The target, a MaoC family dehydratase from an unclassified Sphingobacterium (possibly a single domain of it): MIIINNYEEYKSHEGKVLGVSQWHQIDQAQINKFADATLDHQWIHVDEEKAKNEGPFKSTIAHGYLTLSLIPYLWKQIADVRNVKMEINYGIENLRFGAPVLVNDEVQLEATVKSISNLRGTVKATITAKLNVKGNNKPVYVGDVVFLYHFND

The starting design, a 78-residue minibinder: GEKIEFEFPEATRAFAQNVLAMFKAQNGSDTLDRSDAEFLLRVLEIAAEDYKKEGYVSDTFTVVFEYDDDEVDVEIKD

Backbone model:
């Protein structure tokens, strides 16, 4: 886990990989909870028998948005940005989904600092988020998460 | 105190309202300190620049910053 105390420390990582999270297994229970929360019960996600026998992956798969939704949990394992009065989750840019995540697959977030800029005291961090899935060299997704930071004096 | 007015694209009004509300709730006050007011102004400038880069043309709204010592009253005009 990388500790970042201010703009200068954040900037020093620009263009570099900050780190990776631990591997996290997505099981059927987690998929089913996400289906309930999002009202997305498409059979490929929740019907284990039909997905096994008739599906293209011979397994249920996680929702693409479930894999994206794990960013806050996985990001905390990579970076601890301190001395912040306010942080705004400004947006996500250039997101593309790729490889599927089958039930019981393990995923890992890899975070790279794409750019850090200081706009007269407001810090804009663009973090490339790449989700890896164990056993497949094609990422689950790649996209840019944009944060705006108000650091303490 | 001194009043300064800024215009921003109408599309950014909801964002401005949300950030201002977050500061007021966080601080327990209807006014901002100068540091918080500066941050609000800068995030609105960032949002306005991003809106402009996408080629959209829009009406504007006015935000008024009124400075009194270390307190800033921020008003988003209707």
């Amino acid at each position: 886990m990388i500790i970042i105390n201010n703009y200068e420390e954040y900037k020093s990582h620009e263009g570099k990989v900050l780190g990776v999270s631990q591997w996290h297994q997505i099981d059927q229970a987690q998929i089913n909870k996400f289906a309930d929360a999002t009202l997305d019960h498409q059979w490929i996600h929740v019907d284990e028998e039909k997905a096994k026998n008739e599906g293209p992956f011979k397994s249920t798969i996680a929702h693409g948005y479930l894999t994206l939704s794990l960013i806050p949990y996985l990001w905390k394992q990579i970076a601890d940005v301190r001395n912040v009065k306010m942080e705004i989750n400004y947006g996500i840019e250039n997101l593309r989904f790729g490889a599927p995540v089958l039930v019981n697959d393990e995923v890992q977030l890899e975070a790279t600092v794409k750019s850090i800029s200081n706009l007269r005291g407001t810090v804009k961090a663009t973090i490339t988020a790449k989700l890896n899935v164990k056993g497949n060299n094609k990422p689950v997704y790649v996209g840019d998460v944009v944060f705006l930071y108000h650091f303490n004096d | 105190g001194e009043k300064i007015e800024f215009e921003f694209p109408e599309a950014t009004r909801a964002f401005a309202q949300n950030v201002l509300a977050m500061f007021k709730a966080q601080n327990g006050s209807d006014t901002l300190d100068r540091s918080d007011a500066e941050f609000l102004l800068r995030v609105l400038e960032i949002a306005a620049e991003d809106y402009k880069k996408e080629g959209y043309v829009s009406d504007t709204f006015t935000v008024v910053f009124e400075y009194d010592d270390d307190e800033v009253d921020v008003e988003i005009k209707d």

The site lay mostly on the target's strands, taking in Lys85 to Ile88, Tyr90, Leu119, Thr122 and Leu148 to His150, along with Arg120 in a loop. The binder faced it with two helices and the loop between them. Structures and binding outcomes alike were computed from models of the complex, not measured. Each mutant was made from, and compared with, the best design up to that point, here called the parent sequence.

The first mutant, E38Q, neutralized a helix 2 glutamate that only grazed the target's Arg120. The prediction was that binding stayed about level. Gln38 formed a hydrogen bond to the backbone of that arginine, perhaps too exposed to add much, and the substitution was not kept.

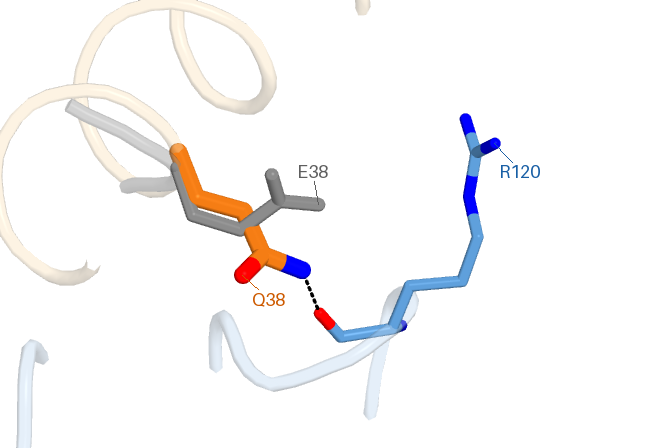
E38Q beside target Arg120, with the old side chain in gray, the new one in orange and target residues in blue. In every panel, a dashed line is a polar contact in that particular model; the text counts only contacts that most of the models share.

D33P and S35A came together. Asp33, in the binder's loop, had a salt bridge to target Lys85, and Ser35, on helix 2, a hydrogen bond to target His150. Introducing the pair was predicted to lower binding sharply. The binder could no longer be placed with confidence, so the new contacts were unknown. Losing neighboring polar anchors may have been responsible, but neither substitution could be singled out.

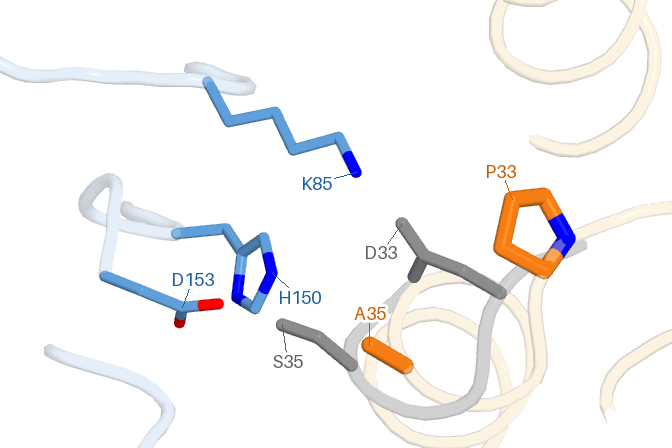
S35A and D33P with target Lys85, His150 and Asp153.

Another mutant paired D33W, at the same salt bridge, with I46R, where a helix 2 isoleucine rested on the target's Tyr90 and Leu119. Given these, the binder was expected to bind less well. Again no reliable pose emerged. A charge on that nonpolar patch could be costly, though so could a bulky ring in the loop.

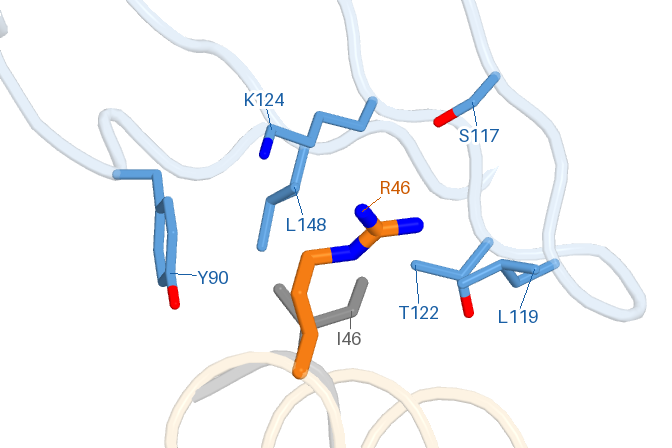
I46R near target Tyr90, Leu119, Thr122 and Leu148.

R42Y replaced a helix 2 arginine that lay against the target's Arg120 and Thr122, putting positive charges close together. The computed call was little change in binding. Tyr42 packed on target Leu119 and Arg120, and binder Ala47 reached target Tyr90. Removing the like charge was apparently not enough in itself, and the parent sequence stood.

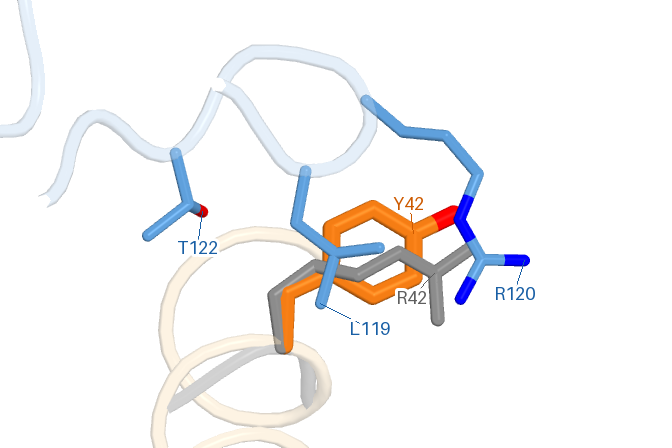
R42Y with target Leu119, Arg120 and Thr122.

R42T put a small, branched residue in place of the same arginine. Introducing it raised predicted binding, and this mutant became the parent sequence. Thr42 sat against the target's Leu119 and Thr122, while binder Glu38 gained a salt bridge to target Arg120. Since tyrosine had also removed the charge, threonine's advantage probably lay in its compact fit or in the room it left for that ion pair.

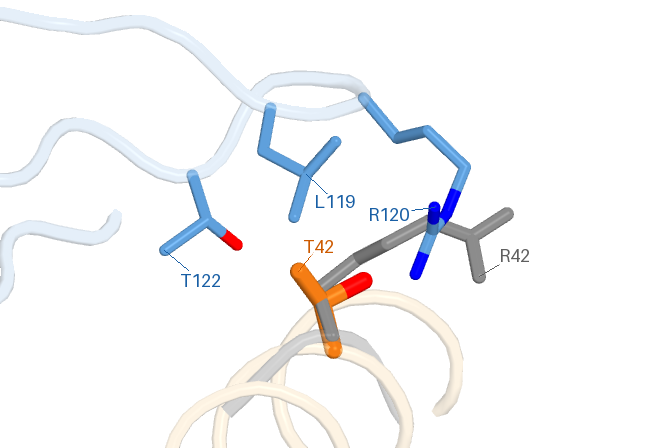
R42T with target Leu119, Arg120 and Thr122.

M22Q was then combined with E38Q. Met22, on helix 1, lay on the target's Met86, and Glu38 now held the salt bridge to target Arg120. With both substitutions the binder was predicted to bind better, and both were carried forward. Gln22 still packed on Met86, but Gln38 only brushed Arg120, and binder Phe15 and Val19 lost contact with target Tyr90 and Ile88, respectively. These contacts did not explain the gain, nor could it be assigned to either substitution.

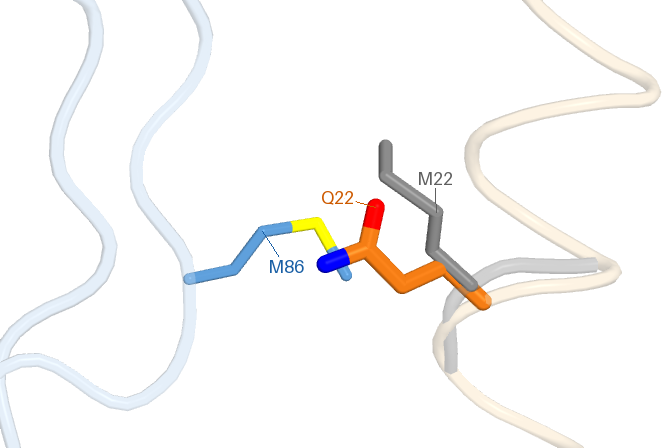
M22Q beside target Met86.

F23Y and F39M altered two binder phenylalanines. Phe23, on helix 1, touched the target's Met86 and His150, while Phe39, on helix 2, nestled among Met86, Ile88, Thr122, Tyr149 and His150. The forecast was a steep drop in binding. Tyr23 kept only Met86 and Met39 only His150, and binder Asp36 lost its hydrogen bond to that histidine. Helix 1 picked up some contacts elsewhere, but a flexible methionine probably could not fill the space of the central ring. The added hydroxyl at 23 may also have contributed.

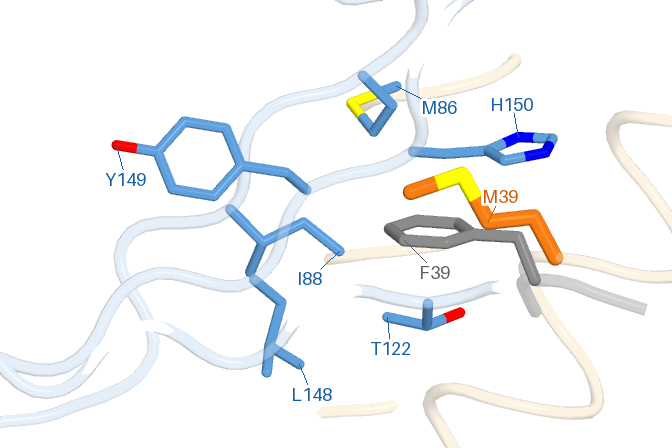
F39M among target Met86, Ile88, Thr122, Leu148, Tyr149 and His150.

Farther along helix 2, E45V and D50P replaced a glutamate paired with target Arg120 and an aspartate hydrogen-bonded to target Tyr90. Introducing them was predicted to weaken binding greatly. Neither new residue held a steady contact, although binder Phe15 and Val19 regained their lost packing. Besides removing polar partners, the pair may have strained the helix, since proline lacks the amide hydrogen needed for helical hydrogen bonding.

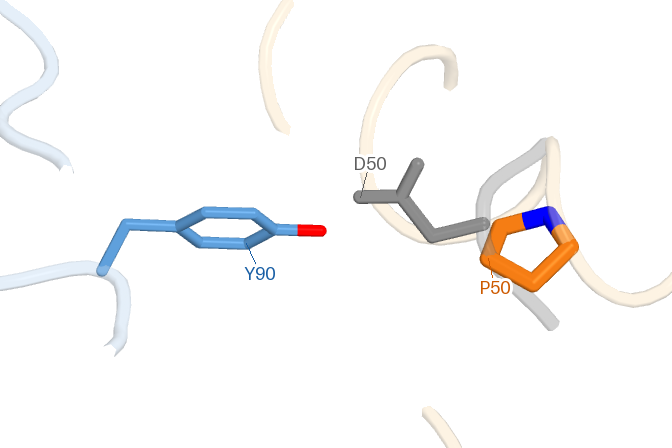
D50P beside target Tyr90.

F15Y and V43I modestly enlarged Phe15 of helix 1, which touched target Ile88, and Val43 of helix 2, which touched target Ile88 and Leu148. So equipped, the binder was expected to bind much as before. Tyr15 added Tyr90 to its contacts while Ile43 gave up Ile88, possibly an even trade. Neither was retained.

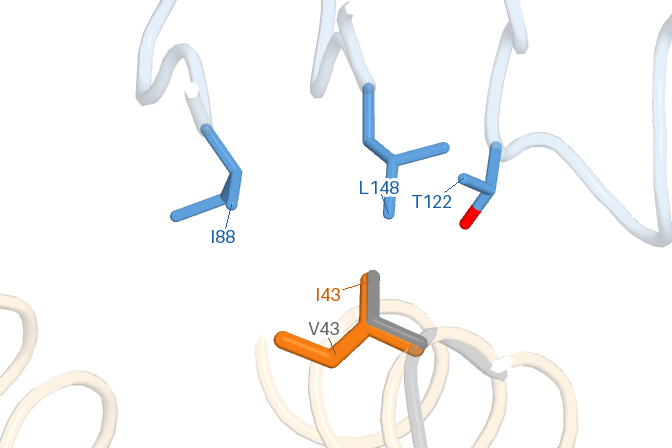
V43I with target Ile88, Thr122 and Leu148.

Q22E placed a negative charge on the binder side chain lying over target Met86. The modelled verdict was essentially unchanged binding. Glu22 packed on the same methionine, suggesting that this contact relied on the aliphatic stem that both residues share. The parent sequence kept its glutamine.

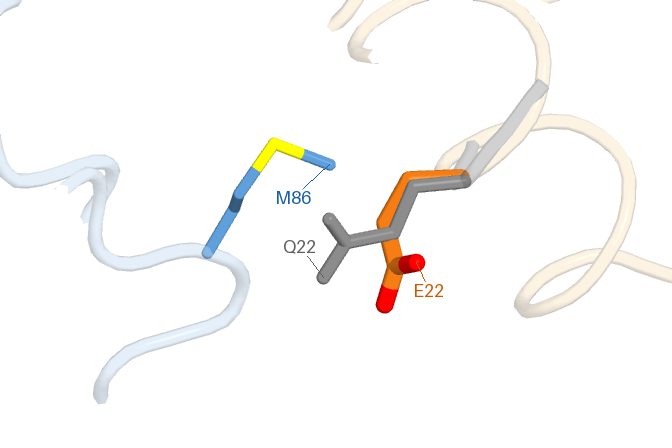
Q22E beside target Met86.

A11R, at a helix 1 alanine with no steady target contact, was tested with D33P, at the loop's salt bridge to target Lys85. Introducing the two left predicted binding about the same, and neither was adopted. Arg11 made no lasting contact and Pro33 scarcely reached the lysine, but binder Gln26 and Asp36 packed against it and binder Asn27 hydrogen-bonded to it. These neighbors seemed to compensate. That cast suspicion on S35A in the earlier D33P mutant, although the parent sequence had changed in between.

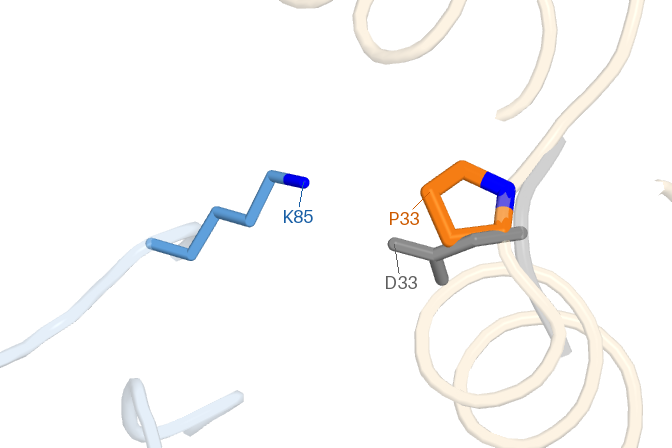
D33P beside target Lys85.

D36E added one methylene to a helix 2 aspartate that had both a salt bridge to target Lys85 and a hydrogen bond to target His150. With it, the binder was predicted to bind far worse. Glu36 merely packed on Lys85 and Met86, having lost both polar interactions, and binder Phe23 shifted from His150 to target Ile88. The charge was unchanged, so the likely problem was reach: the shorter side chain had put its carboxylate where both partners could use it.

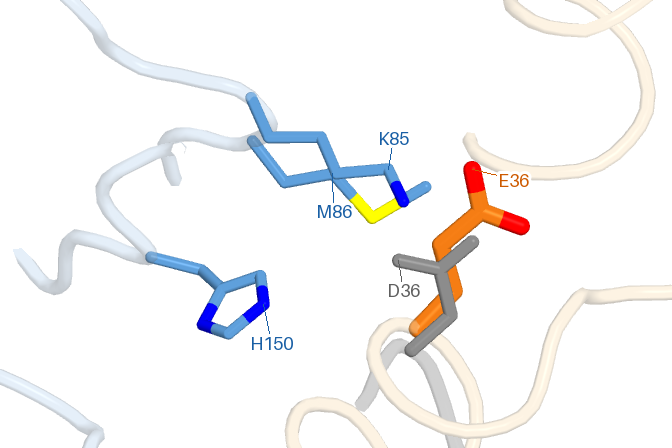
D36E with target Lys85, Met86 and His150.

S35L changed the adjacent binder serine, which by now only skimmed the target's Lys85 and His150. The prediction was a large fall in binding. Leu35 itself hardly met His150, yet binder Phe23 and Asp36 both lost their hold on that histidine, and new packing elsewhere did not make up for it. Leucine's bulk may have disturbed this polar corner. Taken with the doubt over S35A, the result suggested that serine's hydroxyl might matter too.

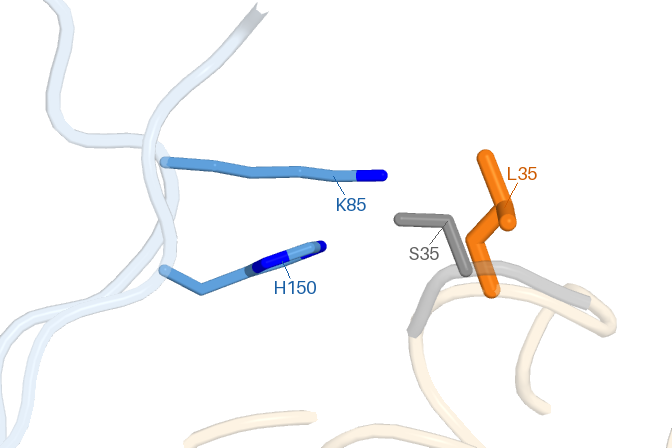
S35L with target Lys85 and His150.

V19I and Q22R changed helix 1 residues a turn apart, both then resting on target Met86. Introducing them was predicted to strengthen binding, and the mutant became the parent sequence. Ile19 packed on target Ile88, and Arg22 kept Met86 while hydrogen-bonding to the backbone of target Glu87. Binder Phe15 regained target Tyr90, and binder Val43 let go of Ile88. Arginine seemed suited to lying across the methionine and reaching the strand beyond, though this mutant could not divide the credit.

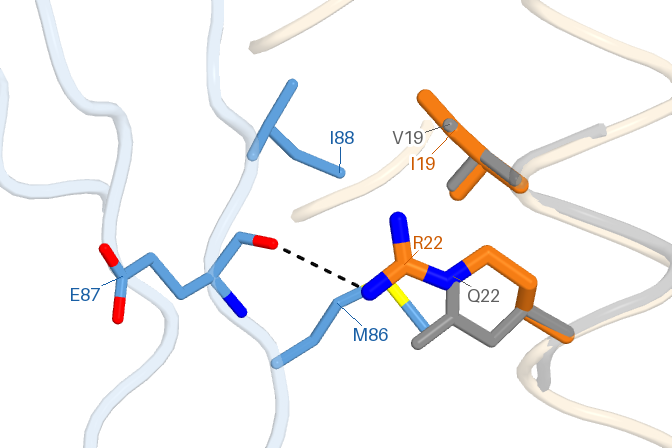
Q22R and V19I with target Met86, Glu87 and Ile88.

F39H and T42Q replaced the binder's central phenylalanine, packed between target Ile88, His150 and their neighbors, and the threonine that rested on target Leu119 and Thr122. Given both, the binder was expected to bind much more weakly. The model gave no trustworthy placement. A smaller, polar ring probably suited the largely nonpolar center poorly, but the longer residue at 42 could have shared the blame.

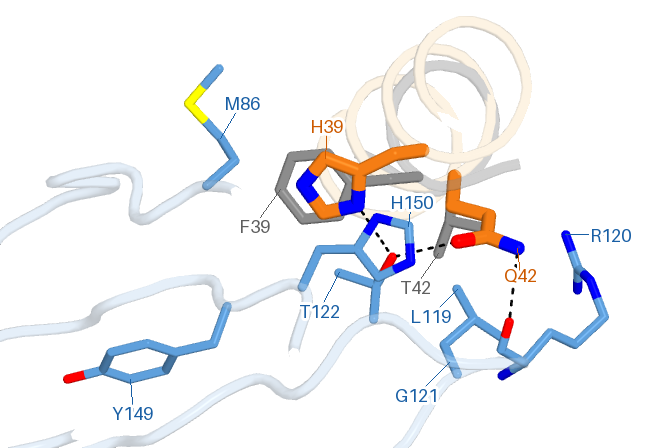
F39H and T42Q near target Met86, Leu119, Arg120, Thr122, Tyr149 and His150.

A47Y and D50L enlarged helix 2 residues that both touched target Tyr90, Asp50 also through a hydrogen bond. The computed call was that binding went down. Tyr47 and Leu50 still packed on the tyrosine, but the hydrogen bond was gone and binder Phe15 lost its contact with that ring. Crowding, the missing polar partner or both could have accounted for the decline.

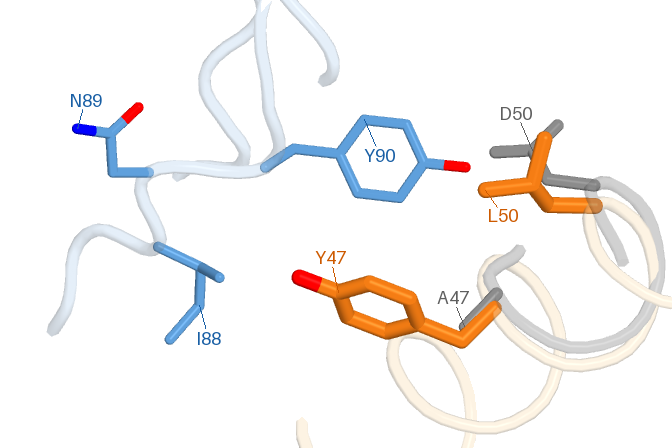
A47Y and D50L with target Ile88, Asn89 and Tyr90.

R22M restored the starting residue where the binder's arginine lay on target Met86 and bonded to the backbone of target Glu87. Introducing it lowered predicted binding. Met22 kept the packing but could not make the hydrogen bond. As a lone substitution, it showed that arginine was favored over methionine here, most likely because of that bond.

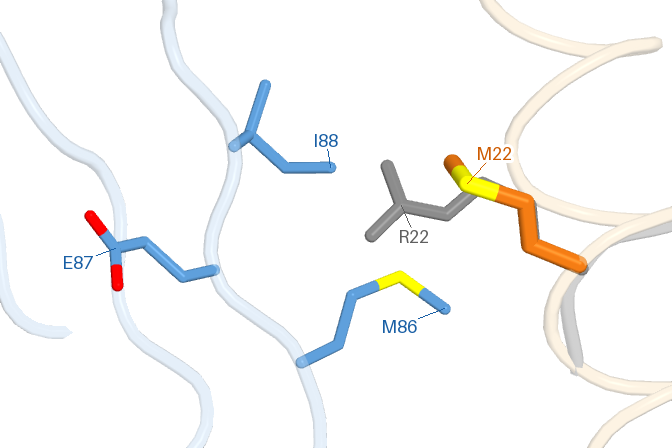
R22M with target Met86, Glu87 and Ile88.

E45P replaced the helix 2 glutamate that formed a salt bridge with target Arg120. With this substitution the binder was predicted to bind far less well. Pro45 had no stable contact with the target. The lost ion pair and a proline within the helix were both plausible causes, and the mutant could not separate them.

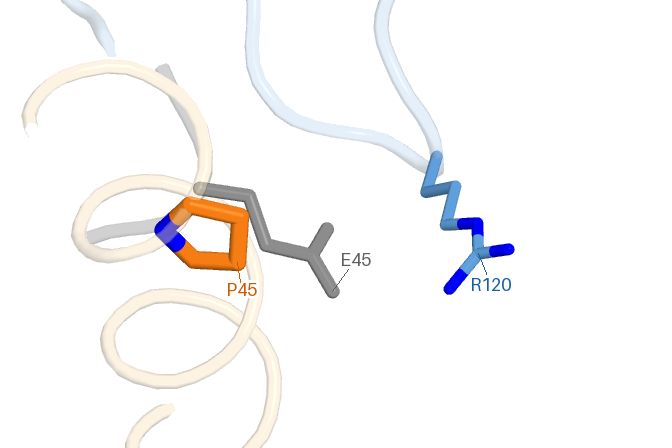
E45P beside target Arg120.

F39Y added a hydroxyl to the binder ring seated among target Met86, Ile88, Thr122, Tyr149 and His150, while E45R reversed the charge of the glutamate paired with target Arg120. The forecast was weaker binding. Tyr39 kept all of that packing and added target Leu148, including a hydrogen bond to its backbone, and binder Val43 regained Ile88. Arg45, however, stood close to the target's arginine. Repulsion was the likelier cause, although tyrosine was never tested alone.

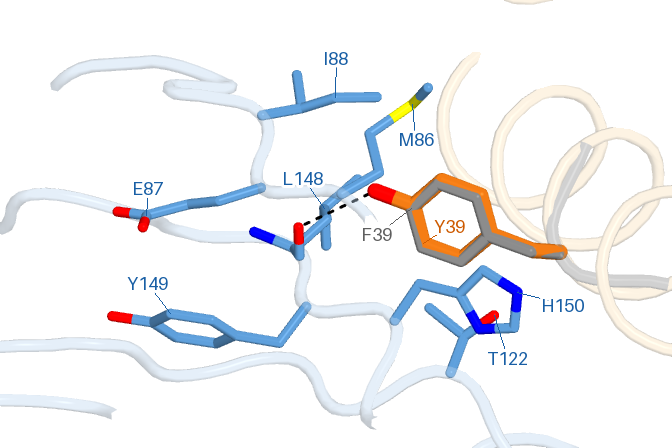
F39Y among target Met86, Ile88, Thr122, Leu148, Tyr149 and His150.

The best design overall carried V19I, M22R, E38Q and R42T relative to the start. It was predicted to bind far better than the starting design, with a confidently modelled interface.

Its sequence: GEKIEFEFPEATRAFAQNILARFKAQNGSDTLDRSDAQFLLTVLEIAAEDYKKEGYVSDTFTVVFEYDDDEVDVEIKD

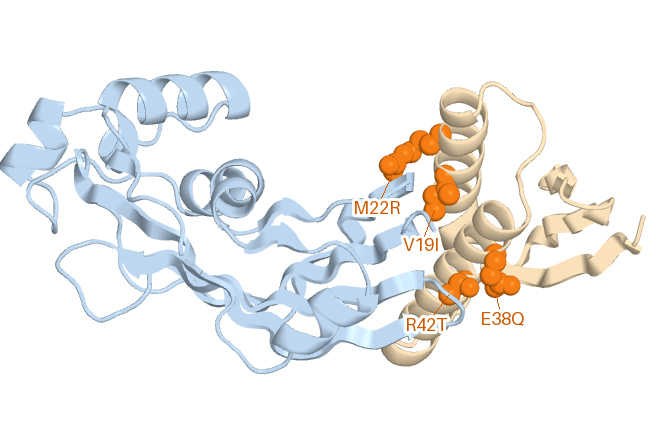
The final complex, with the target in pale blue, the binder in pale orange and the side chains that differ from the start as orange spheres.

Taken together, the predictions favored a nonpolar center with closely fitted polar edges. At the center was binder Phe39, with Phe15, Ile19, Phe23, Val43 and Ile46 covering the surface around the target's Met86, Ile88, Tyr90, Leu119 and Leu148. Every mutant that altered Phe39 fared worse in the models, though each carried a second substitution. At binder position 42, compact threonine was preferred, with tyrosine doing no better than arginine. At 22, the models favored arginine, which could both lie on target Met86 and reach the backbone of Glu87.

At the edges, the predictions favored a short aspartate at binder position 36 for target Lys85 and His150, with serine beside it at 35. They also favored keeping Glu45 opposite target Arg120, and a small Ala47 and hydrogen-bonding Asp50 at target Tyr90. The salt bridges from binder positions 33 and 38 appeared more dispensable. The changes to avoid, on these predictions, were a longer acid at 36, bulk at 35, proline in helix 2 and, probably, positive charge facing the target's Arg120.